# Designing a Minibinder Against a DUF306 Domain Protein

The target is a DUF306 domain-containing protein from the spirochete *Treponema pedis*; the sequence shown may be one domain of it. The binder is a minibinder of 64 residues, built mainly from helices.

Target sequence: MKRYYVLFFAGLSFFLFSSCKSLPEAASYKPVKSKADNGIKPLPDSADKEHLTERIWILAGLKMEDNFFGLDANMRTAKINFLPNGEFEATSGISAYYGIWKKRGKTEGNKYNFTIEINSVKTIDTLNTIGKPFDEAFRKNLKDIVLMEIDEASIKLYSKEGSLLLHFVKI

Starting binder sequence: MSKKEEVLKDLKEEYLKFKKNPEAYGITEGQLLFNARVYAIAKLGAGKDAQEVYEAFLEFVEEQ

Backbone model:
């Protein structure tokens, strides 16, 4: 059994924007009130956008029918990259998805209102016929997102009914 | 052929095609195995039948 999950979807798509001066943050410390819903200490709202967009996220779990399934680390190929300009790129390993994301204010449960709109889908792998149900579940879950919870390690994405649809982790 | 046997056959055939030319698939073996689990659930429903088929498939994979 192979251990390598080699594919970076967009390993070098992020390039430096030269805000390389150490931030004199002195200026404003914007305390984000900690809230248990985030698990680990929550970040400020502006830091959440930076955290979301600085990295590629790897799928660690998804909803299939009425159940939620975790992926072991050696099974993780599906990825998502949220670009600072409001675009996203994602792959199931079978299809590539492109479109836009929007993060808005928080709800009562300290989750962001969050939506994805898929604008384009391209099939990457036509040989993997047993992968179609996974690709379909991934696509359906992306479309159903209404809420996002983000912390230092992970993103959890929920339907409007409150069901966990997708769980992504950094690295 | 029962539905379970048909699904297991689908999985075995796909795995053998993958092993013959893994570079053409563009995914890791681990992702293929997870896709196989999801496929079994999609065809048989989440439950005992899908689990038994997936376990039989993993035994087949180990024997290759």
């Amino acid at each position: 059994m192979k251990r390598y999950y080699v594919l970076f979807f967009a390993g070098l798509s992020f390039f430096l924007f030269s805000s390389c001066k150490s931030l004199p943050e002195a200026a404003s410390y914007k305390p984000v009130k900690s809230k248990a819903d985030n698990g680990i200490k929550p970040l400020p709202d502006s830091a959440d956008k930076e955290h979301l967009t600085e990295r590629i996220w790897i799928l660690a779990g998804l909803k299939m029918e009425d159940n939620f399934f975790g992926l072991d680390a050696n099974m993780r190929t599906a990825k998502i990259n949220f670009l600072p300009n409001g675009e996203f790129e994602a792959t199931s390993g079978i299809s590539a998805y492109y479109g836009i994301w929007k993060k808005r204010g928080k709800t009562e449960g300290n989750k962001y209102n969050f939506t994805i709109e898929i604008n384009s889908v391209k099939t990457i792998d036509t040989l993997n016929t047993i992968g179609k149900p996974f690709d379909e579940a991934f696509r359906k879950n992306l479309k159903d997102i209404v809420l996002m919870e983000i912390d230092e390690a992970s993103i959890k994405l929920y339907s409007k009914e409150g069901s966990l649809l997708l769980h992504f982790v950094k690295i | 052929m029962s539905k379970k046997e048909e699904v297991l056959k689908d999985l075995k055939e796909e795995y053998l095609k993958f092993k013959k030319n893994p570079e053409a698939y563009g995914i890791t073996e681990g992702q293929l195995l997870f896709n196989a689990r999801v496929y079994a659930i999609a065809k048989l429903g989440a439950g005992k039948d899908a689990q038994e088929v997936y376990e039989a498939f993993l035994e087949f994979v180990e024997e290759q």

The target site combines three kinds of surface. Strand residues Leu62, Met64, Phe69 and Leu71 offer mostly nonpolar side chains, with polar Asn67 among them. Helical residues include Asn74, Met75, Ile130, Pro133 and Phe134. Loops around Thr77, Ser92 to Ile94 and Leu127 to Asn128 add polar groups and exposed backbone.

In the starting design, the binder's helix 2 supplies most of the contacts, and its Phe34 reaches Leu62, Phe69, Leu71, Met75 and Phe134 of the target. Helix 1 adds Leu11 and Glu14, and the loop between these helices adds Tyr25 and Ile27.

Both the structures and the effects below are computed: a structure prediction model's score for the interface, not a laboratory assay, sets each label. Every mutation is in the binder. Each mutant is compared with the parent sequence, meaning the best design so far, which changes only when a mutant improves on it.

## 1. Ala46Gln

**Problem:** Ala46 sits in the loop after the binder's helix 2. What happens when this small side chain becomes a longer, polar one?

**Solution:** Predicted binding is essentially unchanged, so the starting design remains the parent sequence. Ala46 makes only slight contact with the target's Glu65 and Asn67. In its place, Gln46 forms a hydrogen bond to Asn67. The polar pairing is sensible, but it probably adds little at a position that contributes little to begin with.

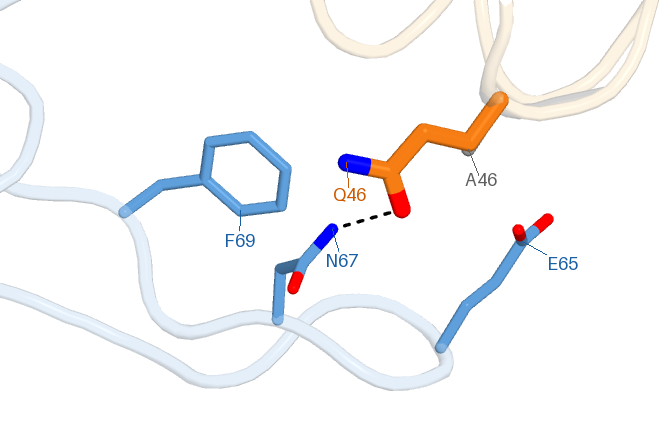
Close-up of Ala46Gln, with the old side chain in gray, the new one in orange and target residues Glu65, Asn67 and Phe69 in blue. Each close-up shows one of several predicted models, with close polar atoms joined by dashes; a bond that most other predictions lack is treated as absent in the text.

## 2. Leu11Lys

**Problem:** Leu11 lies on the binder's helix 1. Can a positively charged side chain take the place of this nonpolar one?

**Solution:** Predicted binding is greatly reduced, and the parent sequence stays as it is. Leu11 rests against the target's Ile130, a contact between two nonpolar side chains. For Lys11 the model gives no reliable placement, so no new contacts can be read. A likely reason for the drop is that a charged group is a poor partner for Ile130.

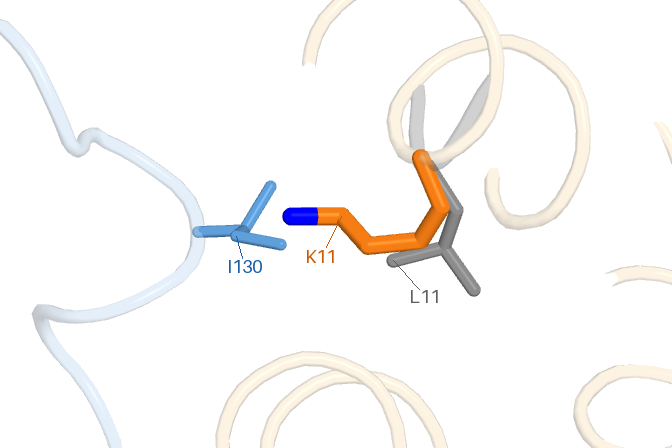
Close-up of Leu11Lys, with target residue Ile130.

## 3. Asn35Phe + Glu62Lys

**Problem:** This mutant carries two mutations. Asn35, on helix 2, becomes a large aromatic residue, while Glu62, on helix 3, changes from negative to positive charge. What does the pair do?

**Solution:** Predicted binding is improved, and the double mutant becomes the new parent sequence. Asn35 touches only Gly131 of the target, whereas Phe35 reaches Ile94, Asn128, Ile130, Gly131 and Phe134. Residue 62 has no steady target contact before or after. The pose also shifts, and Ile41 gives up its contact with Met64. The larger nonpolar surface of Phe35 probably helps, but the mutations are tested together, so the gain cannot be assigned to either alone.

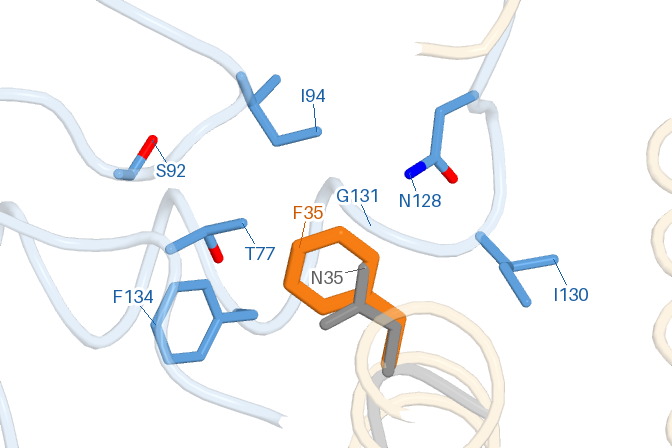
Close-up of Asn35Phe, with target residues Thr77, Ser92, Ile94, Asn128, Ile130, Gly131 and Phe134.

## 4. Phe34Tyr

**Problem:** Phe34 is next to the newly changed position on helix 2. Does it matter if its aromatic ring gains a hydroxyl group?

**Solution:** It matters a great deal: predicted binding is much reduced, and the mutation is not kept. In the parent sequence, Phe34 packs against the target's Leu71, Met75 and Phe134. Tyr34 keeps Leu71 and Met75 but loses Phe134, and the pose moves. The added polar group is probably unwelcome among these nonpolar side chains.

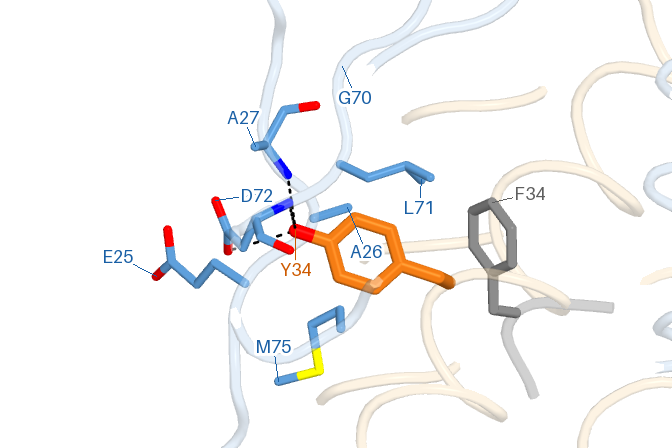
Close-up of Phe34Tyr, with target residues Glu25, Ala26, Ala27, Gly70, Leu71, Asp72 and Met75.

## 5. Glu55Gln

**Problem:** Glu55 is on the binder's helix 3. What follows from removing its negative charge while keeping its size nearly the same?

**Solution:** The result is about level with the parent sequence, which is retained. Neither Glu55 nor Gln55 makes a steady contact with the target. The pose shifts somewhat, yet predicted binding does not follow it in either direction. For a residue that stays away from the interface, a small effect is unsurprising.

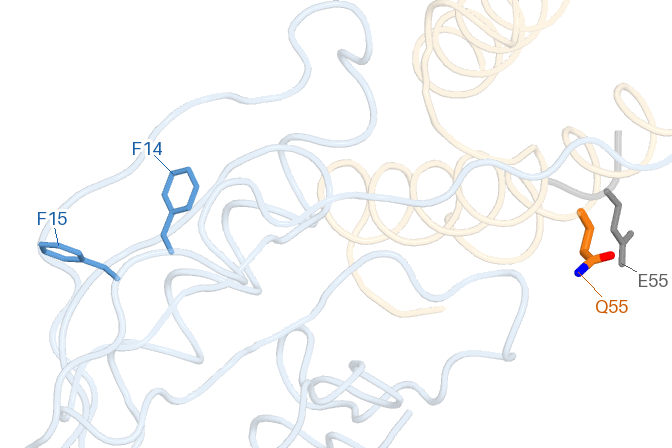
Close-up of Glu55Gln, with target residues Phe14 and Phe15.

## 6. Gln31Ile

**Problem:** Gln31 is near the start of helix 2. Can a nonpolar, branched side chain replace this polar one?

**Solution:** Predicted binding is again roughly unchanged, and Gln31 stays in the parent sequence. Gln31 packs against the target's Met75 and Thr77 and hydrogen-bonds to the backbone of Arg76. Ile31 keeps both packing contacts but loses the hydrogen bond. Perhaps its nonpolar surface makes up for that loss, though the contacts alone do not prove it.

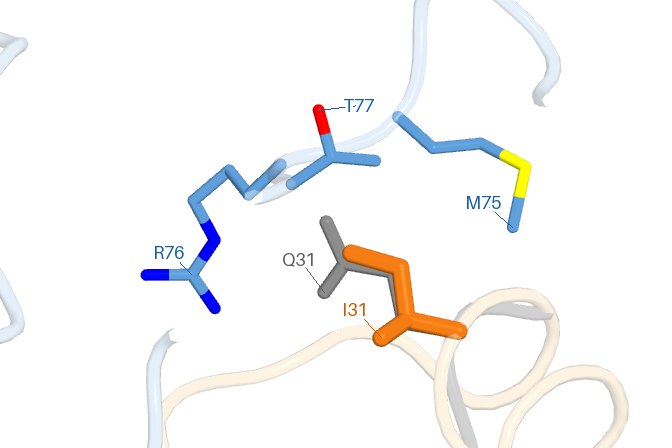
Close-up of Gln31Ile, with target residues Met75, Arg76 and Thr77.

## 7. Tyr39Leu

**Problem:** Tyr39 is in the middle of helix 2. Will a smaller side chain, nonpolar but not aromatic, serve as well?

**Solution:** Predicted binding is reduced, so the parent sequence keeps Tyr39. Both Tyr39 and Leu39 pack against the target's Ile130 and Pro133, so the direct contacts do not explain the result. Changes elsewhere offer a clue. As the pose shifts, Glu14 loses its hydrogen bond to the backbone of Thr129 and Tyr25 loses Asn128, while Ile41 gains Met64. The tyrosine may help hold the wider arrangement in place.

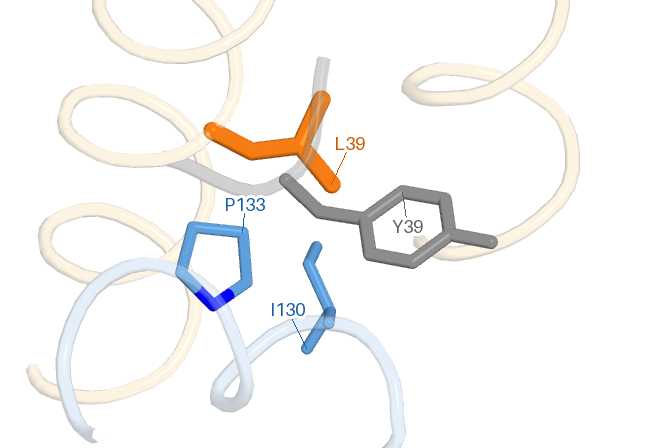
Close-up of Tyr39Leu, with target residues Ile130 and Pro133.

## 8. Tyr39Trp

**Problem:** The same position can be tested in the other direction. Does a larger aromatic side chain suit it?

**Solution:** This mutant also shows reduced predicted binding and is set aside. Trp39 still packs against the target's Ile130 and Pro133, just as Tyr39 does. Around it, however, Glu14 loses its hydrogen bond to the backbone of Thr129, Tyr25 loses Leu127 and Leu32 loses Ile130. Ile41 gains Met64, and the backbone of Ala46 gains a hydrogen bond to Glu65. Together with the leucine mutant, this suggests that the size of tyrosine fits well here.

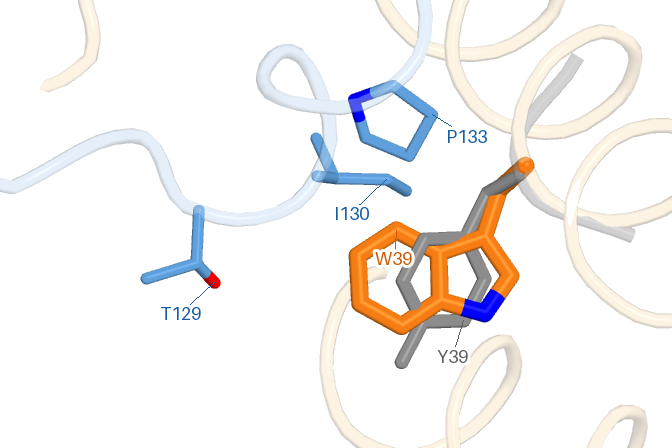
Close-up of Tyr39Trp, with target residues Thr129, Ile130 and Pro133.

## 9. Ala46Val

**Problem:** Back in the loop after helix 2, Ala46 now becomes a slightly larger nonpolar residue. How does that compare with the parent sequence?

**Solution:** Predicted binding is reduced, and Ala46 is retained. The alanine only brushes the target's Asn67, while Val46 packs firmly against it, and the pose shifts. More contact therefore does not bring a better result. One plausible reason is polarity: valine offers Asn67 nothing to hydrogen-bond with, unlike the glutamine tried earlier.

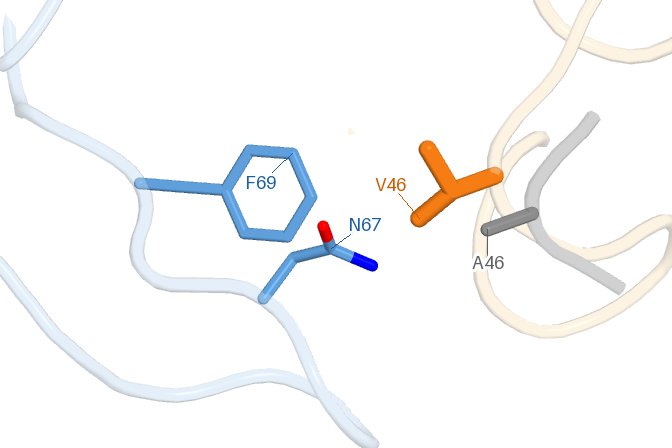
Close-up of Ala46Val, with target residues Asn67 and Phe69.

## 10. Gly30Asn

**Problem:** Gly30 is at the beginning of helix 2 and has no side chain. What does a modest polar one do there?

**Solution:** Predicted binding is improved, and Asn30 enters the parent sequence. Gly30 makes only marginal contact with the target's Asn74 and Met75. Asn30 packs against Asn74, placing one polar side chain beside another. The added contact probably contributes to the gain.

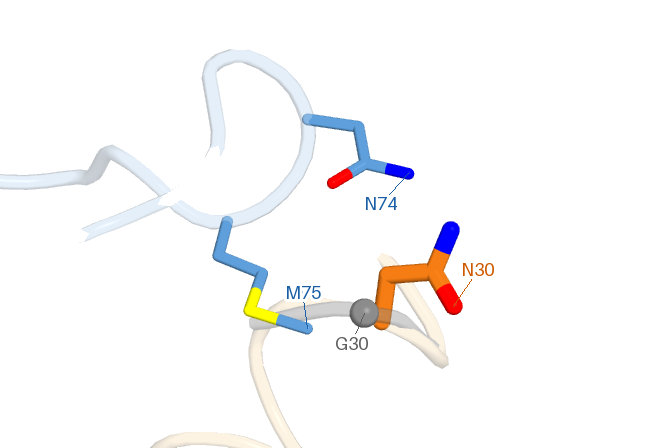
Close-up of Gly30Asn, with target residues Asn74 and Met75.

## 11. Val38Met

**Problem:** Val38 is on the target-facing side of helix 2. Does a longer, more flexible nonpolar side chain change the outcome?

**Solution:** It gives improved predicted binding, and Met38 is carried forward. Val38 packs against the target's Met64, Pro133 and Phe134. Met38 keeps Met64 and Phe134, gives up Pro133 and gains Phe69, with a shift in the pose. Its extra length likely helps it reach Phe69 while keeping the nonpolar character that this surface shares.

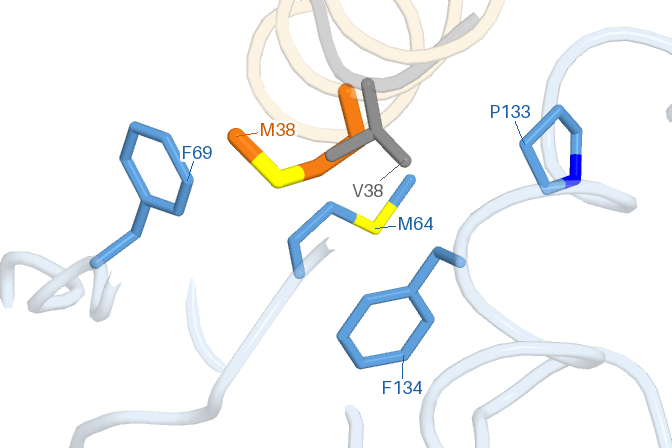
Close-up of Val38Met, with target residues Met64, Phe69, Pro133 and Phe134.

## 12. Leu32Phe

**Problem:** Leu32 is another nonpolar residue on helix 2. Can an aromatic ring replace it?

**Solution:** Predicted binding is reduced, and the parent sequence keeps Leu32. Both the leucine and the phenylalanine pack against the target's Ile130. The losses are on helix 1, where Leu11 no longer touches Ile130 and Glu14 loses its hydrogen bonds to Thr129, including the one to its backbone. The bulkier ring may disturb its neighbors around Ile130.

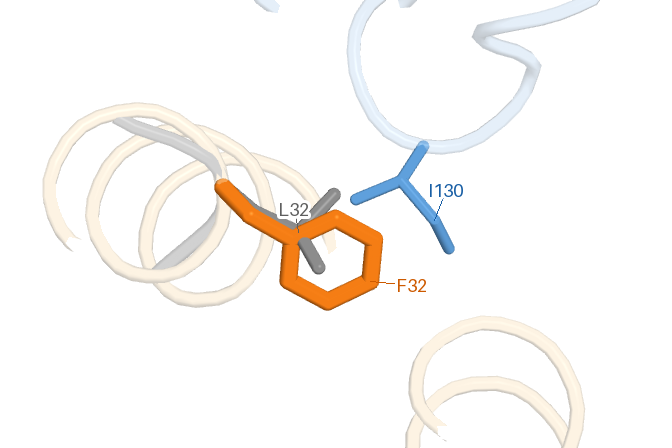
Close-up of Leu32Phe, with target residue Ile130.

## 13. Tyr25Leu + Tyr39Arg

**Problem:** Two tyrosines change together. Tyr25, in the loop before helix 2, becomes leucine, and Tyr39, on helix 2, becomes arginine. Can the interface accept both?

**Solution:** Predicted binding is greatly reduced, and neither mutation is kept. Tyr25 packs against the target's Leu127 and Asn128 and hydrogen-bonds to the backbone of Leu127; Leu25 keeps only the packing on Leu127. Arg39 still packs against Ile130 and Pro133 and adds a hydrogen bond to the backbone of Thr129. Meanwhile, Leu11 loses Ile130 and Glu14 loses its hydrogen bonds to Thr129. New contacts by Ile41 and Ala46 do not offset this. The separate effects remain unknown.

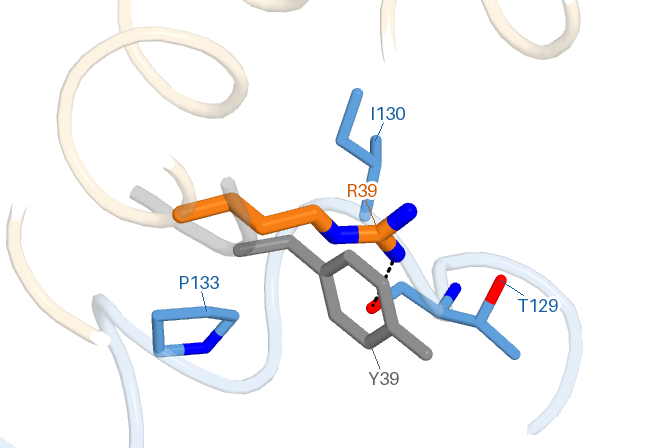
Close-up of Tyr39Arg, with target residues Thr129, Ile130 and Pro133.

## 14. Ala42Glu

**Problem:** Ala42 is a small residue toward the end of helix 2. What happens when it becomes longer and negatively charged?

**Solution:** Predicted binding falls sharply, and Ala42 stays. The alanine packs against the target's Pro133, and Glu42 touches both Pro133 and Met64. The additional contact sets a charged side chain against nonpolar ones, a likely disadvantage, and the greater bulk may also count against it.

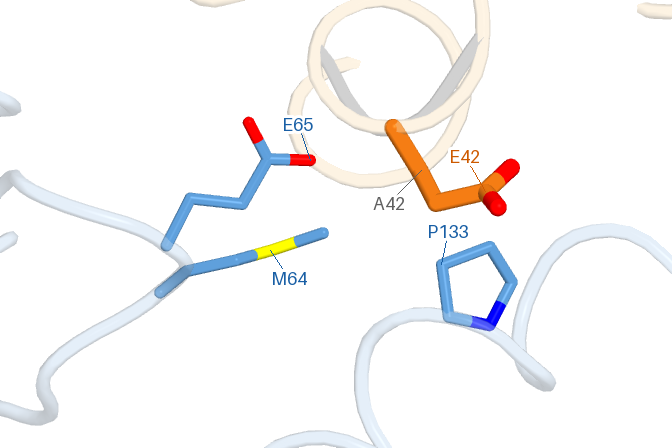
Close-up of Ala42Glu, with target residues Met64, Glu65 and Pro133.

## 15. Phe35Tyr

**Problem:** Position 35 on helix 2 now holds phenylalanine. What does adding a hydroxyl group to this ring do?

**Solution:** Predicted binding is improved, and Tyr35 joins the parent sequence. Phe35 packs against the target's Thr77, Ile94, Asn128, Ile130, Gly131 and Phe134. Tyr35 keeps all of these except Asn128 and gains hydrogen bonds to Thr77 and to the backbone of Ser92. The likely benefit is a ring that still packs on nonpolar residues while its polar group finds partners.

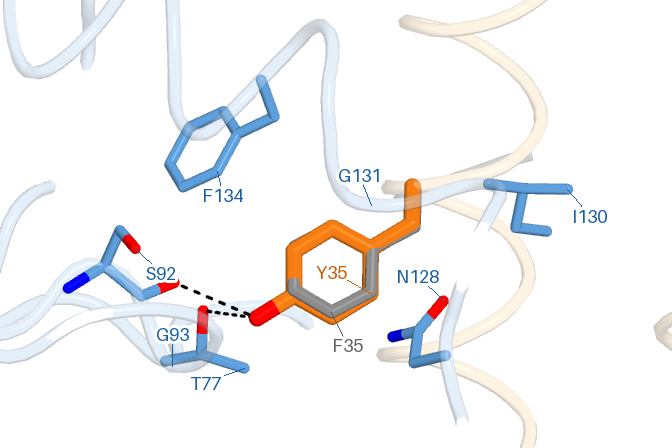
Close-up of Phe35Tyr, with target residues Thr77, Ser92, Gly93, Asn128, Ile130, Gly131 and Phe134.

## 16. Phe34Lys + Gly47Thr

**Problem:** Phe34 on helix 2 becomes positively charged, while Gly47, in the loop that follows, becomes threonine. How does this pair compare?

**Solution:** Predicted binding is much reduced, and the parent sequence is unchanged. Phe34 packs against the target's Leu71, Met75 and Phe134. Lys34 keeps only Met75 among these, though it gains a salt bridge with Asp72. Residue 47 has no steady target contact in either form. Asn30 and Gln31 also lose contacts as the pose shifts. The lost nonpolar packing probably outweighs the salt bridge, but the paired test leaves some doubt.

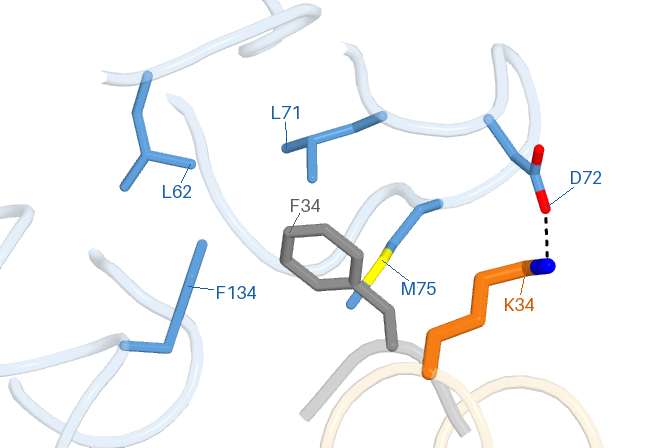
Close-up of Phe34Lys, with target residues Leu62, Leu71, Asp72, Met75 and Phe134.

## 17. Ala42Met

**Problem:** Ala42 is tested again, this time with a large side chain that carries no charge. Is it accepted?

**Solution:** Predicted binding is again greatly reduced, and Ala42 remains. Met42 packs against the target's Met64, Glu65 and Pro133, compared with Pro133 alone for alanine. Yet the pose shifts, Asn30 loses Asn74, Gln31 loses its hydrogen bond to the backbone of Arg76, and Tyr35 loses its packing on Thr77. Since an uncharged residue also fails to help, size is probably a problem here.

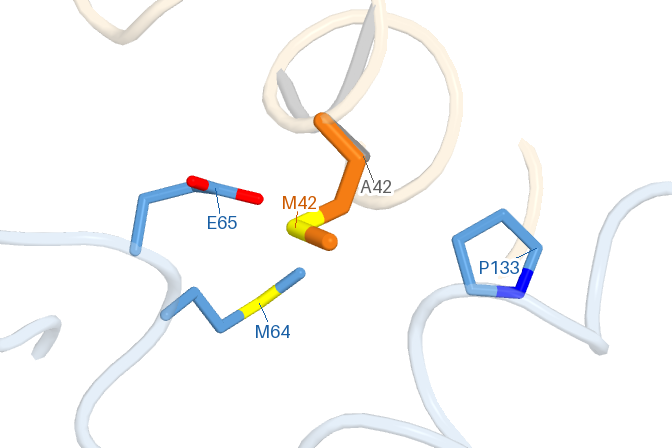
Close-up of Ala42Met, with target residues Met64, Glu65 and Pro133.

## 18. Tyr35Ile

**Problem:** Tyr35 on helix 2 becomes a nonpolar residue without a ring. How much of its role can isoleucine fill?

**Solution:** Very little, it seems: predicted binding is much reduced, and Tyr35 is retained. The tyrosine packs against the target's Thr77, Ile94, Ile130, Gly131 and Phe134, with hydrogen bonds to Thr77 and the backbone of Ser92. Ile35 keeps only Ile130. The smaller side chain, lacking both ring and hydroxyl, probably cannot replace that broad set of contacts.

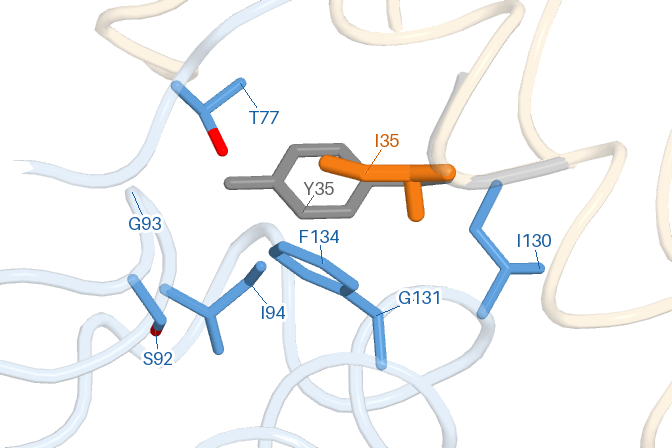
Close-up of Tyr35Ile, with target residues Thr77, Ser92, Gly93, Ile94, Ile130, Gly131 and Phe134.

## 19. Glu14Arg + Ala42Ile

**Problem:** Glu14 on helix 1 switches from negative to positive charge, and Ala42 on helix 2 becomes a larger nonpolar residue. What is the combined effect?

**Solution:** Predicted binding is greatly reduced, and both mutations are dropped. Glu14 packs against the target's Asn128 and Ile130 and hydrogen-bonds to Thr129, both to its side chain and to its backbone; Ala42 packs against Pro133. The model does not place the mutant reliably, so its new contacts cannot be judged. Losing the glutamate's hydrogen bonds and enlarging Ala42 are both plausible causes, and this test does not separate them.

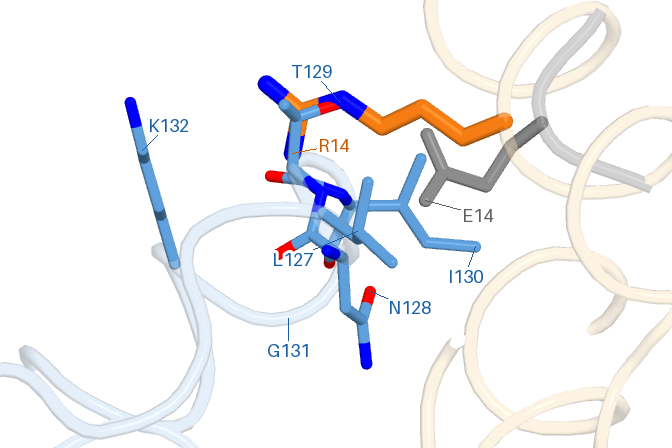
Close-up of Glu14Arg, with target residues Leu127, Asn128, Thr129, Ile130, Gly131 and Lys132.

## The final sequence

The best design overall is the parent sequence established by Phe35Tyr. Relative to the start, it carries Gly30Asn + Asn35Tyr + Val38Met + Glu62Lys, and its predicted binding is greatly improved.

Final binder sequence: MSKKEEVLKDLKEEYLKFKKNPEAYGITENQLLFYARMYAIAKLGAGKDAQEVYEAFLEFVKEQ

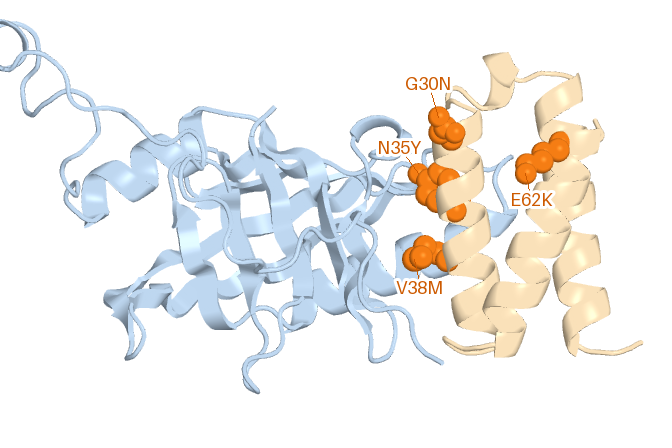
The whole final complex, with the target in pale blue, the binder in pale orange and the side chains that differ from the start as orange spheres.

## What this target wants from a binder

The predictions favor a binder whose helix 2 carries the main interface, supported by helix 1 and the loop between them.

Position 34 favors phenylalanine against the target's Leu71, Met75 and Phe134. Tyrosine alone is costly there, and lysine does poorly as part of a pair. One step along, position 35 favors tyrosine, which combines broad packing with hydrogen bonds to Thr77 and the backbone of Ser92. The same hydroxyl group can thus suit one position and harm its neighbor.

Position 38 favors a long nonpolar side chain such as methionine, facing Met64, Phe69 and Phe134. Position 39 favors tyrosine: leucine and tryptophan both reduce predicted binding, and arginine does so when paired with Tyr25Leu. Position 42 favors small alanine beside Pro133. Glutamate and methionine are both strongly unfavorable, and isoleucine appears only in a poor double mutant.

Around Ile130, the predictions favor leucine at positions 11 and 32, avoiding charge at the first and extra bulk at the second. Glu14 and Tyr25 make useful-looking contacts with the 127 to 130 stretch, but each is changed only alongside another mutation, so their individual importance is uncertain.

At the edges, asparagine at position 30 is favored beside Asn74. Position 31 tolerates glutamine or isoleucine, and position 46 tolerates alanine or glutamine but not valine. Position 55 appears neutral to losing its charge, and the effect of Glu62Lys by itself is unresolved.

What to avoid is charge against the nonpolar surface, bulk at position 42, and the assumption that more contacts mean better binding. Several mutants gain contacts and still fare worse in these predictions.